# Designing a nanobody against a BFD-like [2Fe-2S]-binding domain

The target is a BFD-like [2Fe-2S]-binding domain-containing protein from Bacillota.

Target sequence: MENNANKEIMDKLTKVCLCKAIPRSTIKKVIRKGAKTVEDVQKATGAGSGGCSGRRCTPKIEELLDSYRKKEWN

Starting nanobody, numbered sequentially rather than by an antibody scheme: QVQLQESGGGLVQAGGSLRLSCTTSGFTGTIDIASWFRQAPGEEREFVGRIFLRFDYTRYADSVKGRFTISRDNAKNTFYLQMNSLKTEDTAVYYCAADYLDDDDEYWGQGTQVTVSS

This is the structural model for those sequences.
Amino acid sequence: MENNANKEIMDKLTKVCLCKAIPRSTIKKVIRKGAKTVEDVQKATGAGSGGCSGRRCTPKIEELLDSYRKKEWN
Amino acid sequence: QVQLQESGGGLVQAGGSLRLSCTTSGFTGTIDIASWFRQAPGEEREFVGRIFLRFDYTRYADSVKGRFTISRDNAKNTFYLQMNSLKTEDTAVYYCAADYLDDDDEYWGQGTQVTVSS
Repeated sequence: MENNANKEIMDKLTKVCLCKAIPRSTIKKVIRKGAKTVEDVQKATGAGSGGCSGRRCTPKIEELLDSYRKKEWN
Repeated sequence: QVQLQESGGGLVQAGGSLRLSCTTSGFTGTIDIASWFRQAPGEEREFVGRIFLRFDYTRYADSVKGRFTISRDNAKNTFYLQMNSLKTEDTAVYYCAADYLDDDDEYWGQGTQVTVSS
């Protein structure tokens, strides 16, 4: 059973975009602030703008957007 | 000390325009997010619009989309809210807020009153 502090630390340590070193906490922040699509997240954070062309991070961003819509986190 | 100060509020007739300013100081590094909120008496604070400054990506509440525009002047450390086609329901205290993408803190101004008369 994890508390909010443990989840917060894991979000800061987990990178969603390795090329730009963008942590999951940053992706979650822009989603909370109204980003609704992968393009929104990319425009807000710079995710996917590096040499990787977003190939690795796009599915992870989509999972976070979907889970947010399903109220699995806020 | 981080500070935000709104200005430019006042009394305006419906259909008119106002430009609000939010001047920032004391921030270390580049602000990533600037937001505008408003609060009418007896109501909860309402989101108006936001700009993600790394790529100038903006989002607005449906109630103001097409009428309000956020911009910035980096040389003056200032964000703007251009409000056109004002309606009486736009009457509120307007607040600016700013934060960084990698920080949980959000910094707020004290607000500026906008009153739209019919």

Every structure and binding effect described here is a computed prediction, not a measurement.

## CDR2 and the target's K33 and D40

The binder's Y57 hydrogen-bonds to target D40 and rests against D40 and K43. Is predicted binding gained or reduced with Y57→R?

Reduced, and sharply, so the starting design remains the baseline, the best design so far and the parent of the next variant. No reliable bound structure emerges. Arginine could in principle pair with D40, but its charge may sit poorly beside K43.

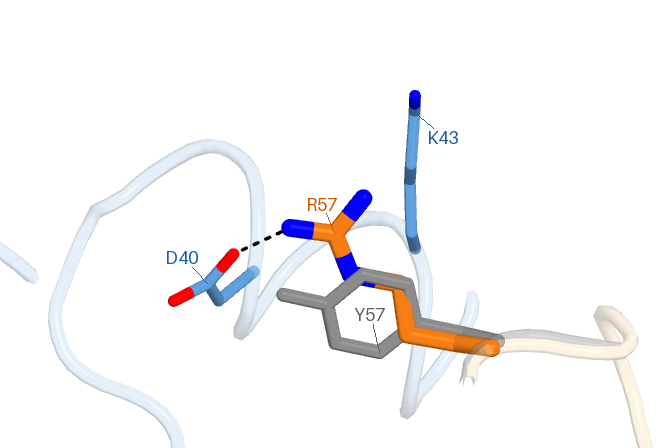
Y57→R beside target D40 and K43, with the old side chain gray, the new one orange and target residues blue. Each close-up shows one of several predicted models, with close polar atoms joined by dashes; the text counts only contacts that most of the models share.

Binder R50 lies against target K33 and hydrogen-bonds to its backbone, while binder D99 forms a salt bridge with the same lysine. Does R50→L + D99→T weaken predicted binding?

Yes, greatly, and the variant cannot be placed on the target with confidence. Leucine cannot make arginine's hydrogen bond and threonine carries no charge, so the hold on K33 probably suffers, though either mutation could be responsible.

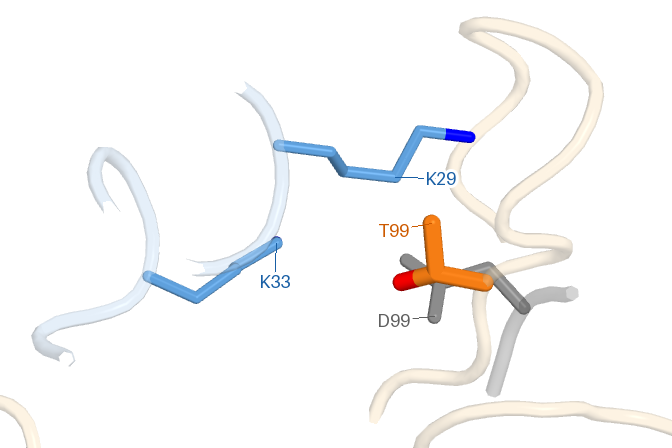
D99→T with target K29 and K33.

Binder I33 touches target K33. Binder R59 forms a salt bridge with target D40 and a hydrogen bond to the backbone of G34. Would I33→R + R59→K help or hurt the modelled interaction?

Hurt, badly, leaving no dependable complex to inspect. R33 may be repelled by the target's lysine, and K59 may fail to span G34 and D40 as arginine's branched tip does. Their effects cannot be separated.

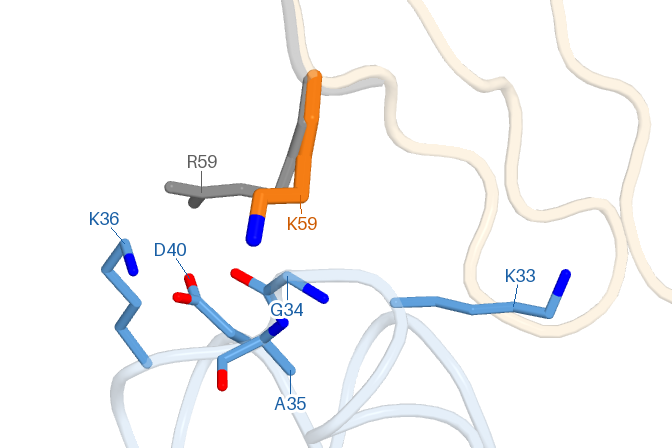
R59→K, laid onto the earlier design's pose, near target K33, G34, K36 and D40.

## CDR3 and the helix from T26 to K33

Binder D99 pairs with target K33. Does D99→E render the binder less effective at binding, as modelled?

No, about equally effective, and the baseline stays. The longer E99 forms salt bridges with target K29 and K33, while binder I33 loses touch with K33. The gain and loss may offset each other, and exposed salt bridges often add little.

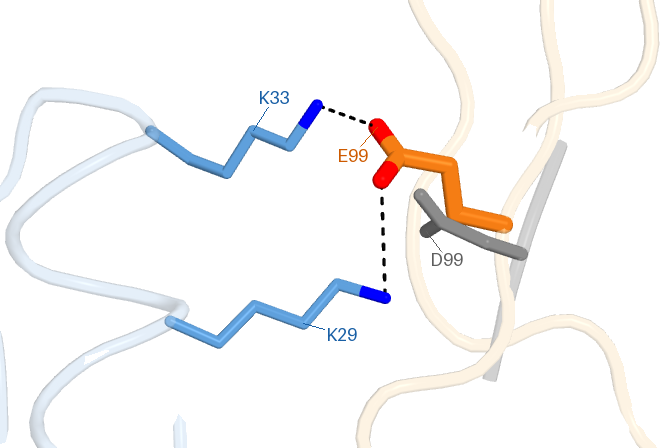
D99→E with target K29 and K33.

Near the binder's D99, its L101 leans on target T26. What would you expect D99→E + L101→F to do to binding strength, if anything?

Strengthen it, the prediction says, and this variant becomes the baseline. E99 again reaches target K29 and K33, binder I33 again loses its contact, and F101 touches target V30 as well as T26. Because D99→E alone changes little, the gain likely comes from the ring covering more nonpolar surface, perhaps with help from E99.

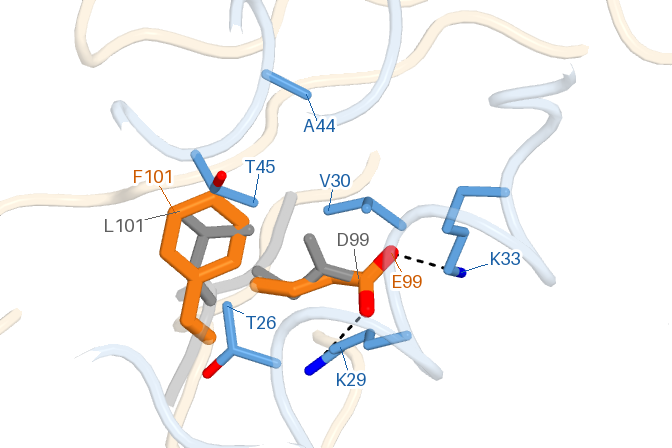
D99→E + L101→F among target T26, K29, V30, K33, A44 and T45.

With binder F101 now against target T26 and V30, is computed binding gained or reduced with F101→N?

Greatly reduced, with no convincing placement on the target. Small, polar asparagine probably cannot cover the nonpolar patch around V30, and burying its amide would cost hydrogen bonds to water. F101 stays.

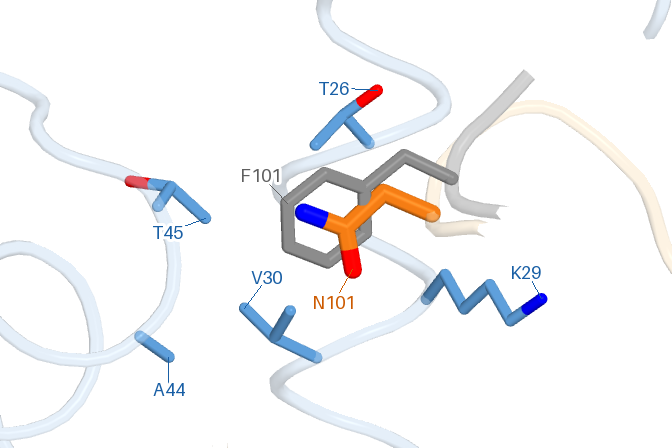
F101→N near target T26, K29, V30, A44 and T45.

## Binder positions 57, 34 and 103

In this baseline, binder Y57 hydrogen-bonds to target D40 and contacts D40, K43 and A44. Does Y57→E weaken predicted binding?

Yes, severely, and the bound arrangement becomes uncertain. Glutamate might attract K43, but it also brings negative charge next to D40. Since arginine fares poorly too, this spot seems to disfavor a charge of either sign.

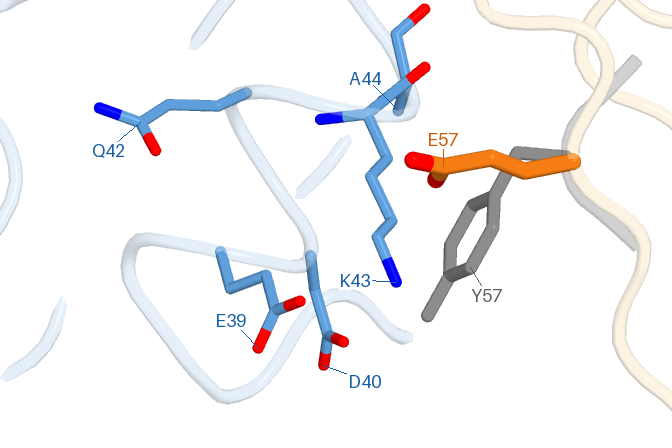
Y57→E, laid onto the earlier design's pose, near target E39, D40, K43 and A44.

Binder A34, in CDR1, makes no steady contact with the target. Would A34→L help or hurt the predicted interaction?

Neither, really, so alanine stays. L34 makes no steady contact either, which probably explains why the added bulk matters so little.

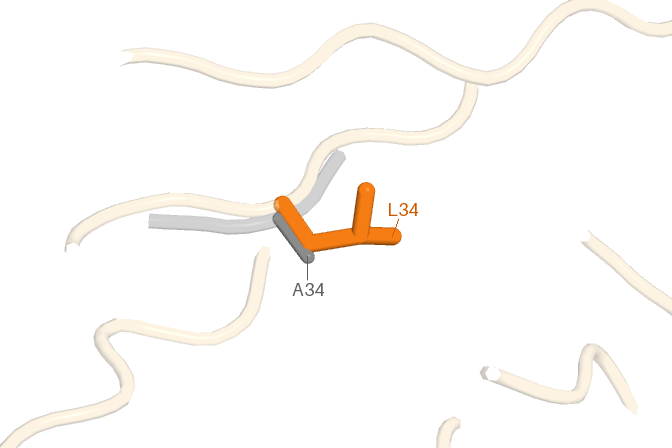
A34→L, with no target residue close enough to draw.

Binder Y57 still lies along target D40, K43 and A44, hydrogen-bonded to D40. Does Y57→L make the modelled binder less effective?

No, more effective in the prediction, and L57 joins E99 and F101 in the baseline. Leucine gives up the hydrogen bond and the A44 contact but still nestles against D40 and K43. Elsewhere, binder I33, R54 and F55 gain contacts with target K33, T45 and K43, respectively. A compact, uncharged side chain may let the loop settle closer while avoiding the repulsion that arginine or glutamate could bring.

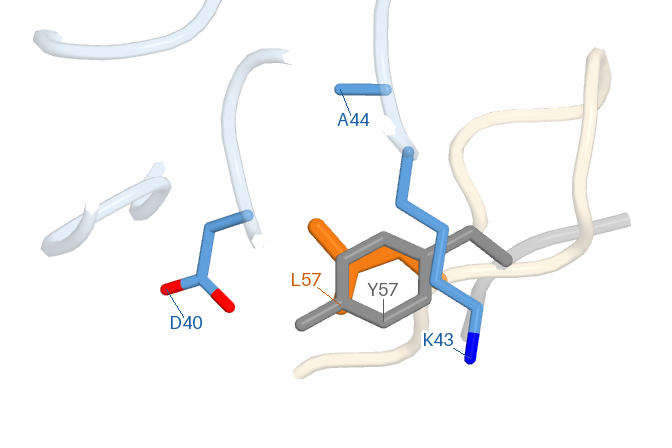
Y57→L beside target D40, K43 and A44.

Binder A34 has no lasting target contact in the new baseline either. What would you expect A34→L to do to binding strength here?

Probably nothing: the prediction is about the same, and the mutation is not kept. L34 still does not engage the target. Binder F55 gains a backbone hydrogen bond with target K43, while binder I33 loses contact with target K29 and binder D104 loses its salt bridge to target K12. These shifts may cancel.

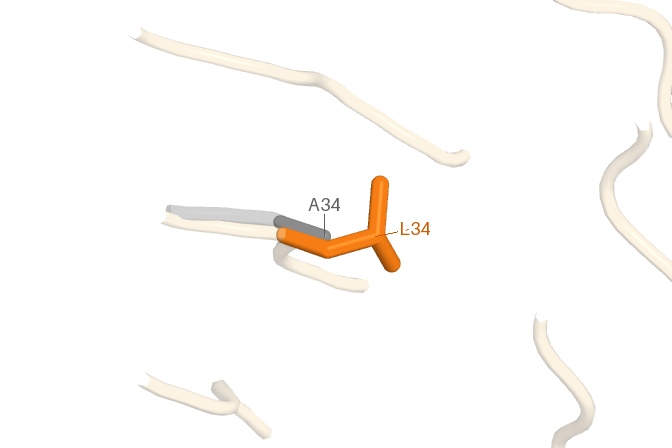
A34→L, with no target residue within drawing distance.

Binder D103 hydrogen-bonds to target K29 through its own backbone. Is predicted binding gained or reduced with D103→Y?

Neither; it is essentially unchanged, and D103 stays. Y103 makes the same bond. Because the backbone supplies this contact, the identity of the side chain seems to matter little.

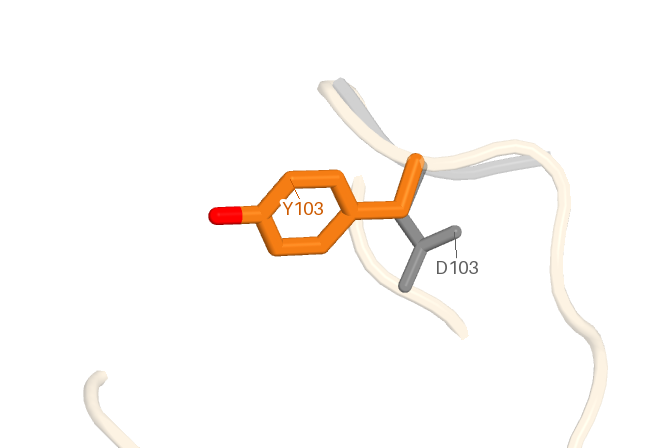
D103→Y, shown without target residues.

## CDR2 and the surface around V30 and A44

Binder F52 sits among target V30, K33 and A44. Does F52→W weaken computed binding?

Yes, by a wide margin, and no trustworthy complex is found. Tryptophan is also aromatic, but its larger ring system may not fit a space that phenylalanine already fills.

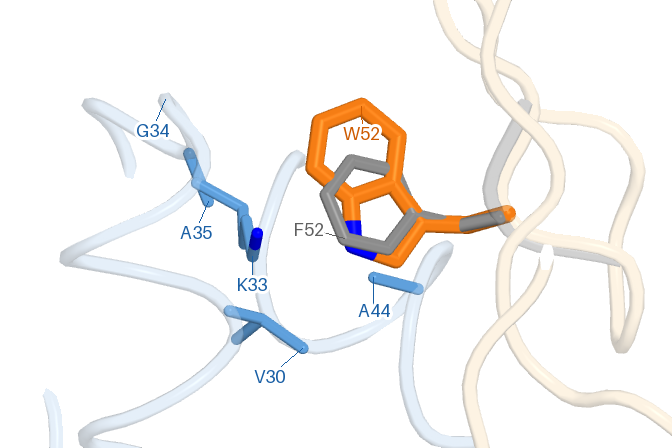
F52→W among target V30, K33, G34, A35 and A44.

Binder R54 touches target T45 and hydrogen-bonds to its backbone. Would R54→V help or hurt the modelled interaction?

Help, and V54 enters the baseline. The hydrogen bond goes, but valine contacts both A44 and T45. Binder F55 also gains a backbone-to-backbone hydrogen bond with target K43, and binder R59 settles against target G34. As at position 57, a short nonpolar side chain seems to allow a fit worth more than the lost bond.

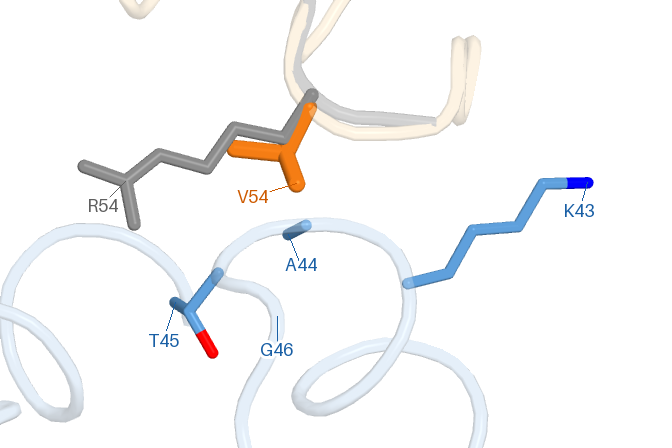
R54→V beside target K43, A44, T45 and G46.

## CDR2 and CDR3 together

Binder F52 contacts target V30, K33 and A44, while binder E99 forms salt bridges with target K29 and K33. Is F52→Y + E99→L predicted to render the binder less effective?

Yes, much less effective, and its position on the target is unresolved. Tyrosine adds a hydroxyl to a largely nonpolar site, and leucine removes the charge that pairs with the lysines. Either or both could explain the loss.

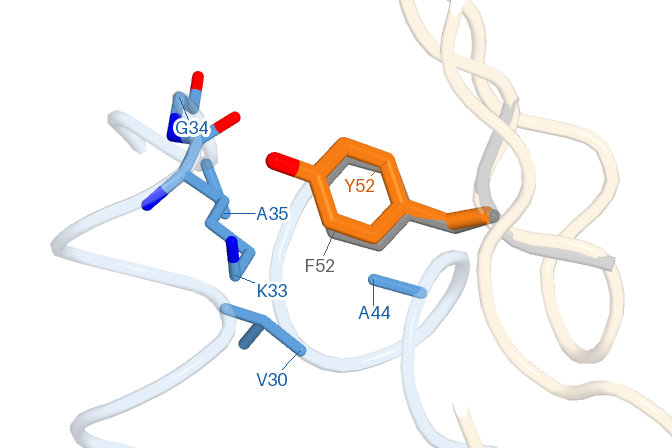
F52→Y, laid onto the earlier design's pose, near target V30, K33 and A44.

Binder D104 forms a salt bridge with target K12, and binder F52 remains against V30, K33 and A44. What would you expect F52→Y + D104→N to do to binding strength?

Weaken it greatly, by the prediction. Y52 keeps V30 and A44 but loses K33, and N104 trades the salt bridge for a hydrogen bond to target E8. Binder L57 gains target A44 as binder V54 loses it, binder I33 parts from target K29, and binder F55 loses its backbone bond to target K43. Both Y52 variants fare poorly, which casts suspicion on the hydroxyl, but neither isolates it.

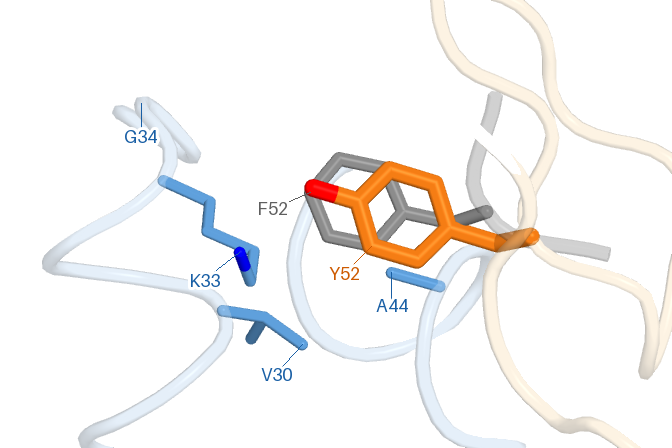
F52→Y with target V30, K33, G34 and A44.

Binder F55 lies against target K43, G46 and S49 and shares a backbone hydrogen bond with K43. Binder F101 covers target T26, V30 and T45, and its backbone bonds to K29. Is predicted binding gained or reduced with F55→Y + F101→D?

Reduced, heavily. Y55 keeps its contacts except S49, whereas D101 only grazes T26 and K29. Binder D32 gains a salt bridge with target K29, but binder R59 no longer rests against target G34, and binder D104 loses target K12. Given the result with F101→N, placing aspartate on the nonpolar patch is the likelier cause, though Y55 may contribute.

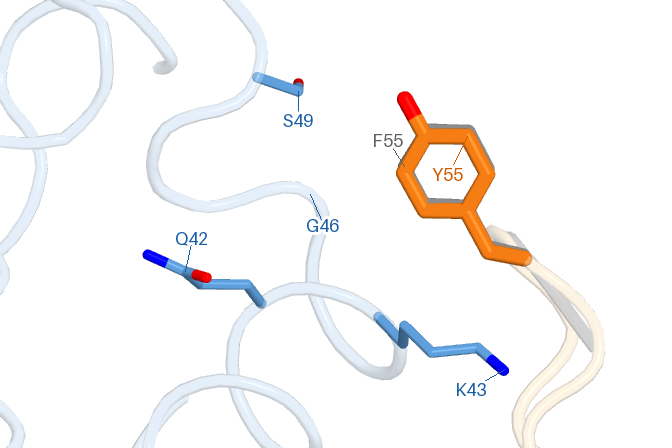
F55→Y near target Q42, K43, G46 and S49.

The baseline keeps F55 against target K43, G46 and S49, and F101 against target T26, V30 and T45. Does F55→L + F101→L weaken modelled binding?

Yes, substantially, so both rings stay. L55 holds on to K43 but loses G46 and S49. L101 keeps T26 and T45 but loses V30 and its backbone bond to target K29, and binder I33 also loses K29. Nonpolar character alone seems insufficient, with the rings probably supplying extra reach, but each mutation's share is unknown.

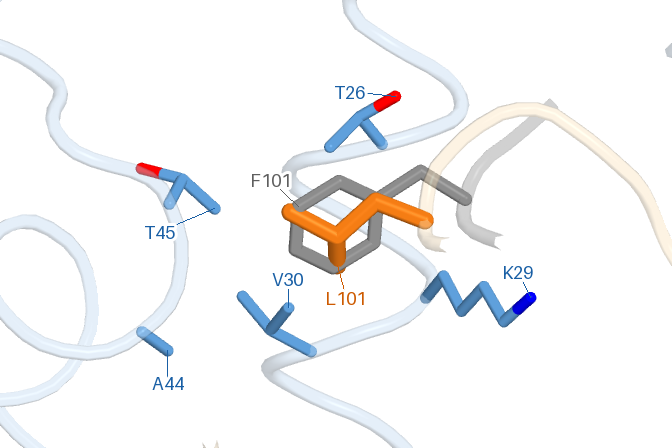
F101→L near target T26, K29, V30, A44 and T45.

## The whole interface

The best design carries R54→V + Y57→L + D99→E + L101→F. It is predicted to bind far better than the starting nanobody, with moderate confidence in the modelled interface.

Final sequence: QVQLQESGGGLVQAGGSLRLSCTTSGFTGTIDIASWFRQAPGEEREFVGRIFLVFDLTRYADSVKGRFTISRDNAKNTFYLQMNSLKTEDTAVYYCAAEYFDDDDEYWGQGTQVTVSS

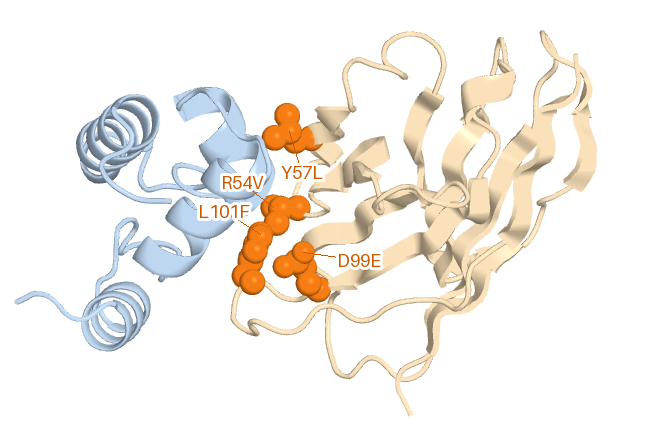
The final complex, with the target pale blue, the binder pale orange and side chains that differ from the start as orange spheres.

The predictions favor a nonpolar center with side chains sized to each site. Phenylalanine suits binder positions 52 and 101, both touching target V30, and possibly position 55, which is never varied alone. Smaller side chains do better at 54 and 57: valine against target A44 and T45, and leucine against target D40 and K43.

Around that center, the favored design pairs acidic CDR3 residues with target lysines: E99 with K29 and K33, E106 with K33, and D104 with K12. Binder R50 bonds to the target backbone at K33, and binder R59 links target G34 and D40. The individual worth of these polar contacts is untested, and aspartate serves about as well as glutamate at 99.

The predictions argue against a charge at binder position 57, a small polar residue at 101, and tryptophan, or possibly tyrosine, at 52. They show little reward for added bulk at 34 or 103, where the side chains do not engage the target.